Engineer: How can a small helical binder suit a site that mixes exposed tyrosines and leucines with charged side chains? The target is a bacterial transcriptional regulator of the ArpU family.

Its sequence is MQLFPDIDDKKTKQNARNLLKKYRRLQRIAGTPQFNITSPIIKEVPIQHTNTHRSQQHFIRKIDAEKEKLKIDNALARLSLINRQLLYYTYCSVEKKTNVWIASELGYSVSNVETLKCVALLEFAEAYESGLLQCYKSATD

The starting minibinder, 66 residues long, is MTPEEIRAEIAALAYFFFGLTPNDPEYAELSARLEEIYARGEGNEPLRRREKREALRRADRRRRAQ

Predicted structure:
């Protein structure tokens, strides 16, 4: 029989932050076509393996980045509007926004933004891939 | 902001906040309202932010009612 362990909020939030910090890089990789070398090859000319390996690696990287980005997008879509906005401006917008900027944009105090971001990170971790980012407290602690 | 920058921002907000693309019927109304708000430019930033919050809240209520 499994115990029902308590969530370690601090570690869970850190996992969520670590993943979300990658979002802008994932978006750059997924949005950039990397197959220019293979596109001009005409069928009558023999296919060369040298550039094909690099093009396959870039294409695989793009697909992997798009998959990871979509996992994040799907988790964000499960959050309330306010929690989506908080994480979007922090991790997904073209320029990262400060808590002060977000507070002004959303009509909250800076202290409220900090508190709401903690909640948003925990909800994101719960929503991401069926709770994959959630950490549990050690039984010895 | 240039008109292209405004349109890109609106597309990003519609997608990230509501899962909307330009082909969705709800997109046209939201984007038209946001363009109107962004086109005011500087001068009364607190009002512009309040109007933007109101527009996004309205879109959220509509999405939930589905």
């Amino acid at each position: 029989m499994q115990l029902f362990p308590d969530i370690d909020d601090k570690k869970t939030k850190q996992n969520a932050r670590n993943l979300l910090k990658k979002y802008r890089r994932l978006q750059r990789i997924a949005g950039t076509p990397q197959f220019n070398i293979t596109s001009p090859i005409i069928k009558e000319v023999p296919i060369q393996h040298t550039n094909t390996h690099r093009s396959q690696q870039h294409f695989i990287r793009k697909i992997d980045a798009e998959k990871e980005k979509l996992k994040i997008d799907n988790a964000l879509a499960r959050l309330s509007l306010i929690n989506r906005q908080l994480l979007y401006y922090t991790y997904c917008s073209v320029e990262k926004k400060t808590n002060v900027w977000i507070a002004s944009e959303l009509g909250y105090s800076v202290s409220n933004v900090e508190t709401l971001k903690c909640v948003a990170l925990l909800e994101f971790a719960e929503a991401y891939e069926s709770g994959l980012l959630q950490c549990y407290k050690s039984a010895t602690d | 902001m240039t008109p292209e920058e405004i349109r890109a921002e609106i597309a990003a907000l519609a997608y990230f906040f509501f899962g909307l693309t330009p082909n969705d019927p709800e997109y046209a109304e939201l984007s038209a309202r946001l363009e109107e708000i962004y086109a005011r430019g500087e001068g009364n930033e607190p009002l512009r932010r309040r109007e933007k919050r109101e527009a996004l809240r309205r879109a959220d209520r509509r999405r939930r009612a589905q």

Analyst: It has to cover nonpolar surface while giving polar groups partners to replace water. Initially, the binder's helix 1 sets L13, Y15, F16, F17 and F18 against the region around target D73, L81 and Y88. Helix 3 brings R49, K52 and R53 to target S104, E105 and L106. Every structure and binding effect here comes from computation, not experiment.

Engineer: What happens in round 1, with L13E, N44D and L56F?

Analyst: The modelled interface improves, and this becomes the parent sequence, the base for further mutations. L13 rests against target Y88, whereas E13 hydrogen-bonds to target Y89, despite the like charge of target E105 nearby. Loop position 44 has no lasting target contact, and helix 3 position 56 only grazes the target. The new bond may help, but this round cannot apportion credit.

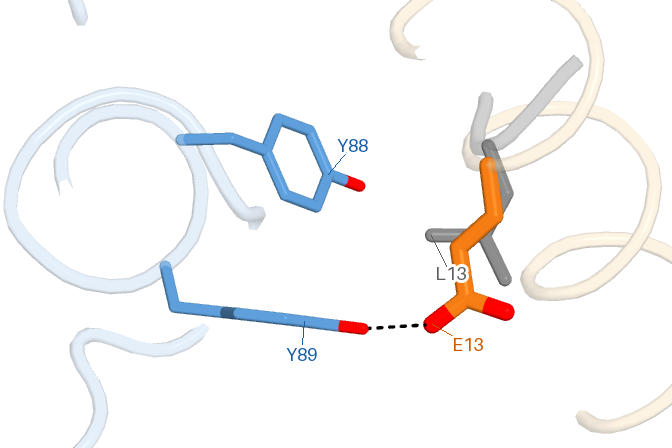
L13E beside target Y88 and Y89, with the old side chain gray, the new one orange and target residues blue. In every panel, a dashed line is a polar contact in that particular model; the text goes by what most predictions agree on, which may be fewer bonds.

Engineer: And R49H in round 2?

Analyst: It underperforms in silico and is dropped. Histidine hydrogen-bonds to target S104 and E105, but arginine's salt bridge to that glutamate disappears. A shorter, mostly neutral side chain probably suits this acidic spot less well.

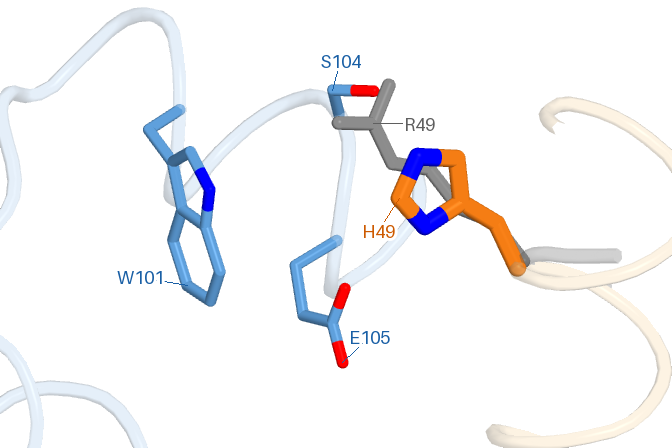
R49H near target W101, S104 and E105.

Engineer: What if round 3 pairs R49H with F16M?

Analyst: The pair is about level by the score, so the parent sequence stays. M16 keeps phenylalanine's contacts with target Y88 and C92 but trades target Y23 for D73. H49 again lacks the salt bridge, while binder K52 and R53 settle against target E105. Methionine may be offsetting histidine's cost.

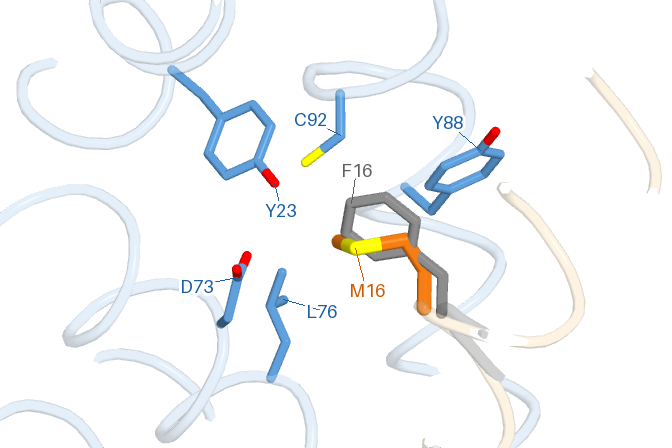
F16M among target Y23, D73, L76, Y88 and C92.

Engineer: How do N23D and R33E fare in round 4?

Analyst: They are computed to be favorable, and both carry forward. Neither loop position 23 nor helix 2 position 33 steadily touches the target, before or after. Elsewhere, binder E9 and A12 engage target Y88 and binder F16 reaches target L76, while binder D60 loses a salt bridge to target R84. The benefit looks indirect, perhaps through the more negative charge.

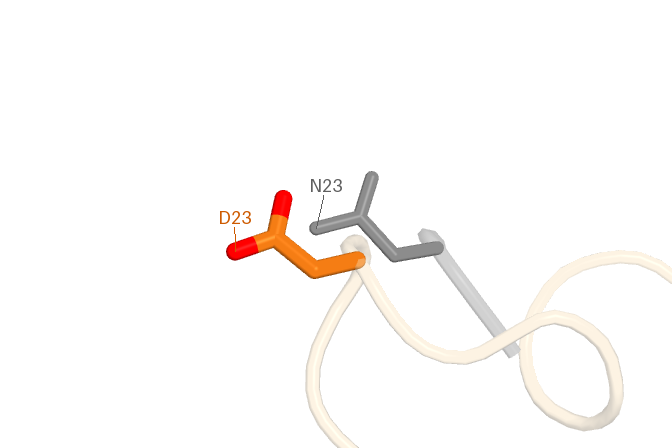
N23D, with no target residue close enough to draw.

Engineer: What does E13I do in round 5?

Analyst: It is predicted to bind worse. In the parent sequence, E13 lies against target Y88 and hydrogen-bonds to target Y89. Isoleucine does neither, and binder E9 and A12 also let go of target Y88.

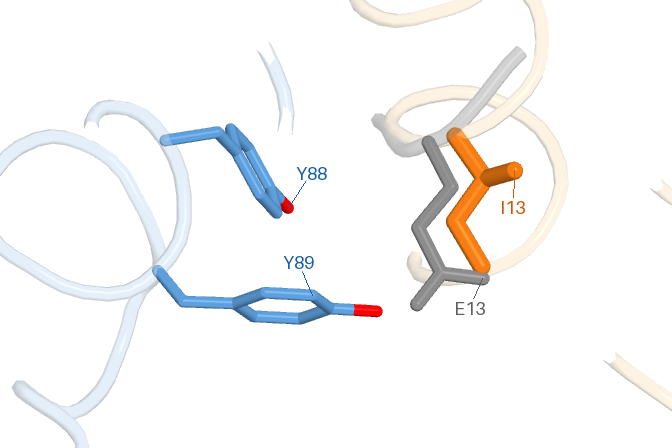
E13I beside target Y88 and Y89.

Engineer: And round 6, E13D with R63K?

Analyst: That variant is inferior by the score. Aspartate keeps the charge but only brushes target Y89, suggesting that glutamate's extra reach matters. However, K63 in helix 3 also puts positive charge near target R84, so the blame may be shared.

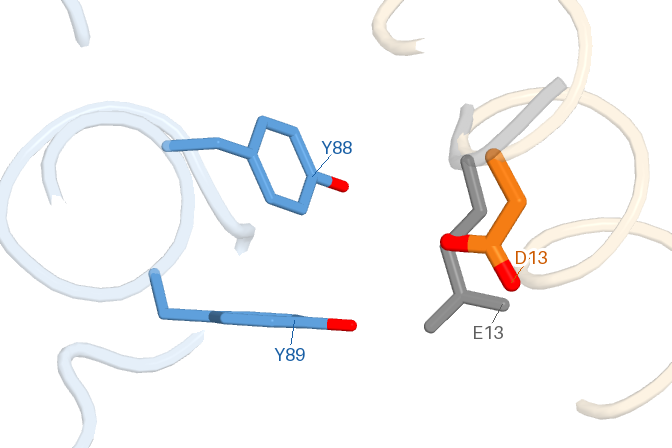
E13D beside target Y88 and Y89.

Engineer: Round 7 makes F17S. What follows?

Analyst: The modelled interface deteriorates sharply. The phenylalanine ring nestles among target L81, Q85, Y88 and Y89. Serine preserves only the backbone hydrogen bond to target R84, so the lost nonpolar burial is the likely cause.

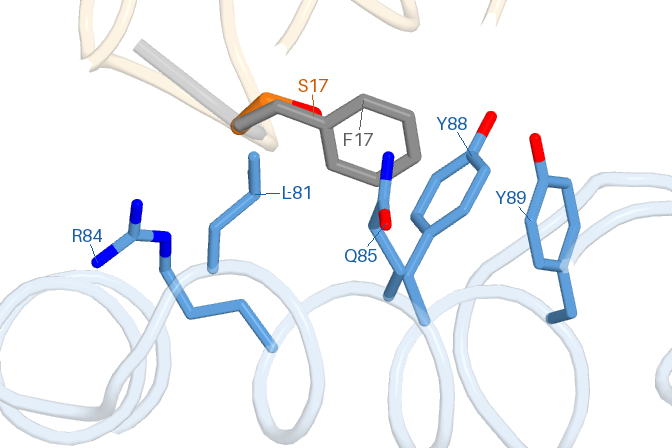
F17S among target L81, R84, Q85, Y88 and Y89.

Engineer: What about E13D with R53M in round 8?

Analyst: It is predicted to bind far worse, and its placement is too uncertain to read contacts. In the parent sequence, R53 hydrogen-bonds to the backbone of target S104 and E105 and leans on target L106. Methionine's side chain cannot donate such bonds, which plausibly compounds the shortening of E13.

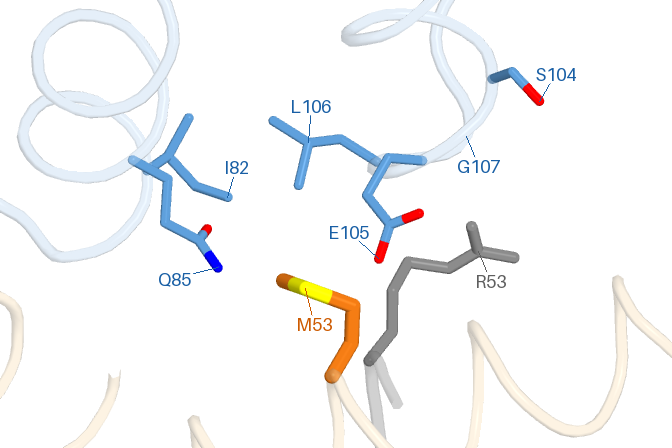
R53M near target S104, E105, L106 and G107.

Engineer: And E13Y, F16W and D60M in round 9?

Analyst: Together they are computed to be strongly unfavorable, with no reliable bound arrangement. Larger rings might crowd the area around target Y88, and M60 replaces a helix 3 residue that touches target L81. No single mutation can be blamed.

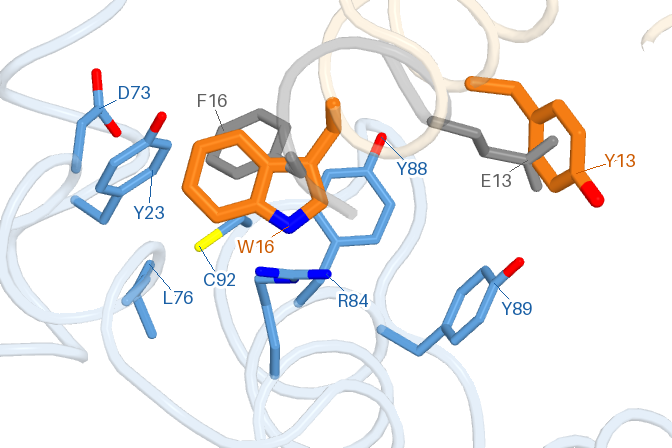
F16W and E13Y near target Y23, L76, Y88, Y89 and C92.

Engineer: How does R53H alone do in round 10?

Analyst: It underperforms badly in silico. Histidine keeps no stable target contact, apparently lacking arginine's reach to the backbone of target S104 and E105. The parent sequence is still that of round 4.

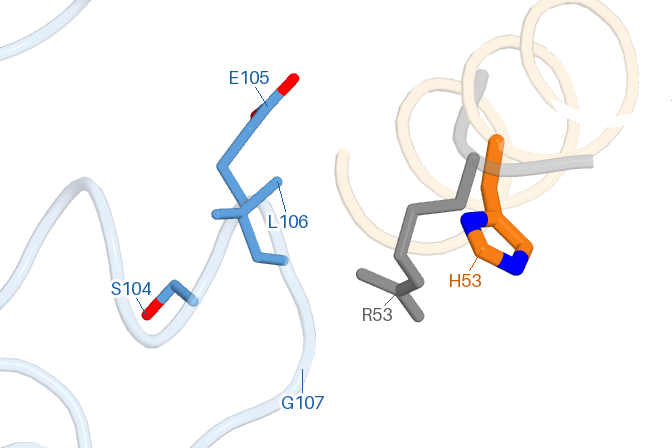
R53H near target S104, E105, L106 and G107.

Engineer: And its neighbor, E54Q, in round 11?

Analyst: That outperforms in silico and joins the parent sequence. Neither residue holds on to the target, and binder R49 actually loses its salt bridge to target E105. The contacts do not explain this gain.

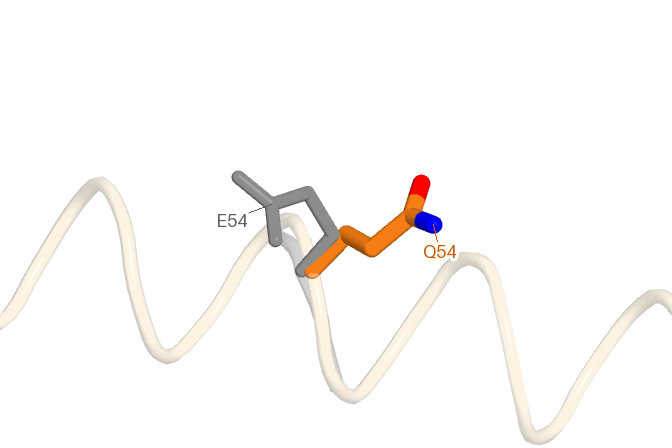
E54Q, with no target residue near enough to show.

Engineer: Round 12 combines F16Q, R49H and Q54E. What results?

Analyst: The combination is far inferior by the score. Q16 hydrogen-bonds to target Y23 and D73 but gives up the ring's contacts with target L76 and C92, and binder Y15 loses target D73. H49 reaches target W101, while binder R48 loses its salt bridge to target E105. With round 11 also reversed, several causes are possible.

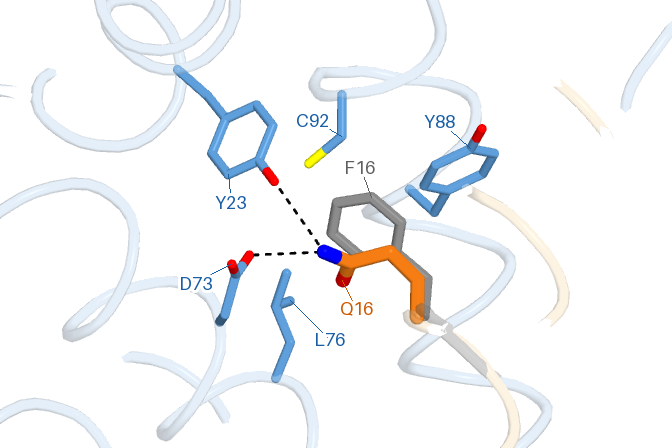
F16Q among target Y23, D73, L76, Y88 and C92.

Engineer: What of R48N, R49K and K52M in round 13?

Analyst: Predicted binding is much worse, and no dependable complex emerges. In the parent sequence, R48 and K52 on helix 3 form salt bridges with target E105. Neutralizing both probably hurts, though K49 may contribute too.

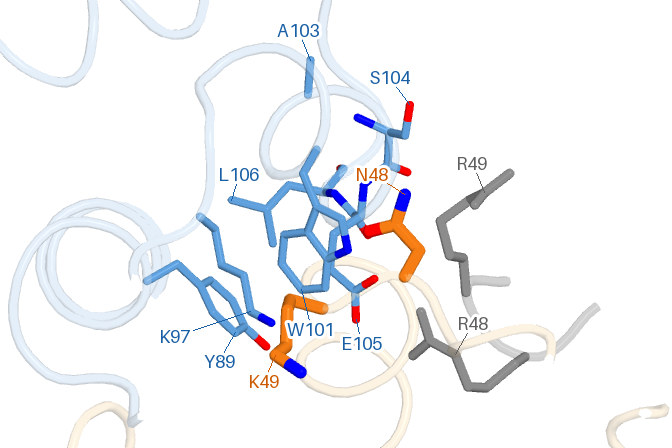
R49K and R48N, overlaid on the earlier design's pose, near target W101, S104 and E105.

Engineer: And round 14, where E13L restores the starting residue?

Analyst: The modelled interface deteriorates. Leucine still touches target Y88 but cannot hydrogen-bond to target Y89, and binder E9, A12 and Y15 lose contacts. This supports a role for glutamate in the round 1 gain.

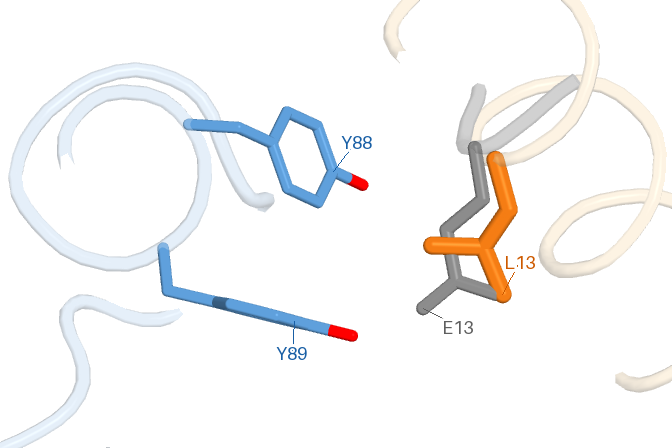
E13L beside target Y88 and Y89.

Engineer: How about G41A and F56L in round 15?

Analyst: The result is essentially unchanged by the score, and neither is kept. Position 41 in helix 2 stays off the interface, and either residue at 56 merely skims target L81 and Q85. Binder E9 and A12 lose target Y88 here too, so those contacts seem dispensable.

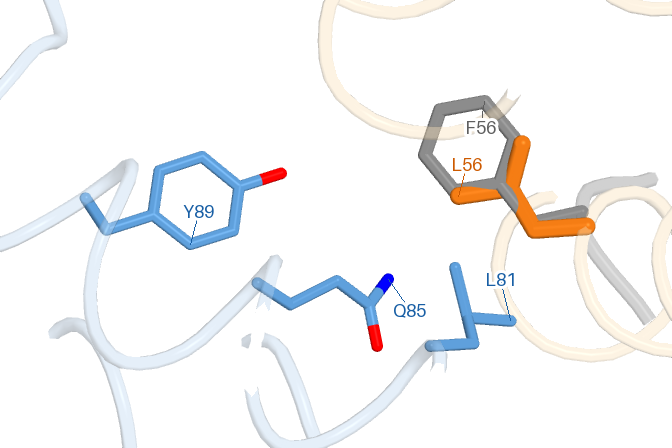
F56L near target L81, Q85 and Y89.

Engineer: What does R49H do to the current parent sequence in round 16?

Analyst: It is computed to be highly unfavorable. Arginine's hydrogen bond to the backbone of target S104 gives way to one with target E105, plus contact with target W101, and binder R48 loses its salt bridge. Since R49 has no salt bridge in this parent sequence, its value may extend to supporting the surrounding polar network.

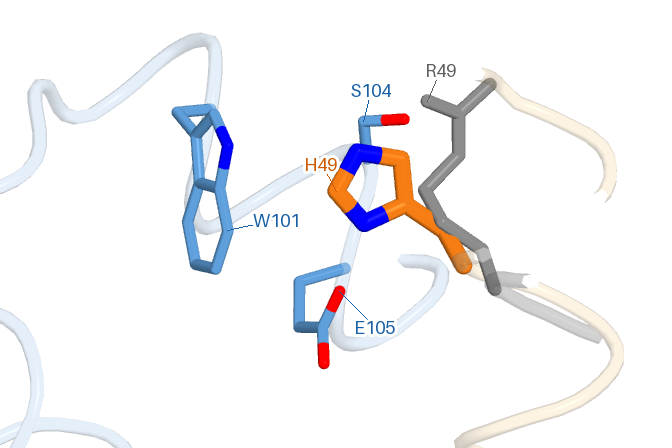
R49H beside target W101, S104 and E105.

Engineer: And E9Y with F17T in round 17?

Analyst: That variant underperforms severely in silico and cannot be placed with confidence. It replaces a glutamate that hydrogen-bonds to target Y88 and removes the F17 ring. Round 7 makes the ring the likelier cause, though the mutations are not separated.

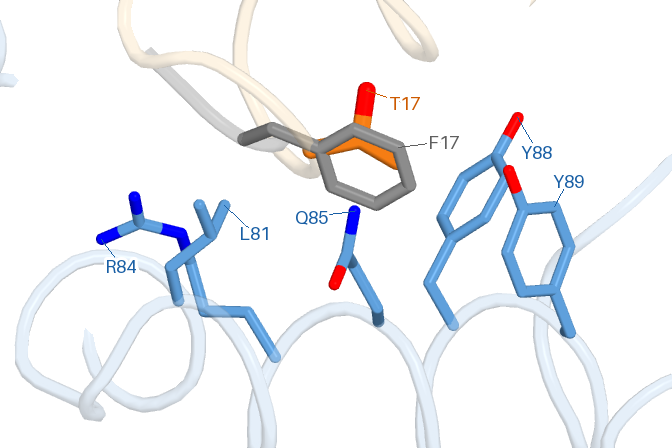
F17T among target L81, R84, Q85, Y88 and Y89.

Engineer: Which design is best overall?

Analyst: The one from round 11, carrying L13E, N23D, R33E, N44D, E54Q and L56F. It is predicted to bind far better than the start, with a confidently modelled interface.

Its sequence is MTPEEIRAEIAAEAYFFFGLTPDDPEYAELSAELEEIYARGEGDEPLRRREKRQAFRRADRRRRAQ

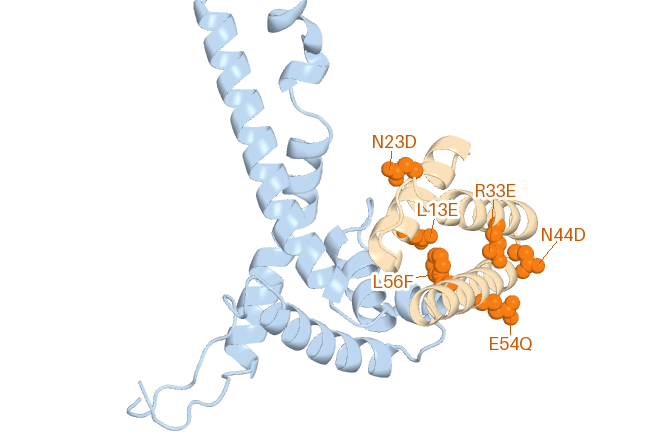
The whole final complex, with the target pale blue, the binder pale orange and side chains that differ from the start as orange spheres.

Engineer: So what does this target want from a binder?

Analyst: On helix 1, the predictions favor a large nonpolar side chain, F17, among target L81, Q85, Y88 and Y89. Beside it they favor a nonpolar residue at 16, phenylalanine or possibly methionine, and glutamate at 13 to reach target Y89. Binder Y15 and F18 also make contact, but their importance is untested.

On helix 3, they favor long, positive hydrogen-bond donors: R49 and R53 for the target backbone around S104, and probably R48 and K52 for target E105. Positions away from the interface can help too, for unclear reasons.

They argue against small polar residues at 17, aliphatic residues at 13, histidine at 49 or 53, and probably any stripping of positive charge from around target E105.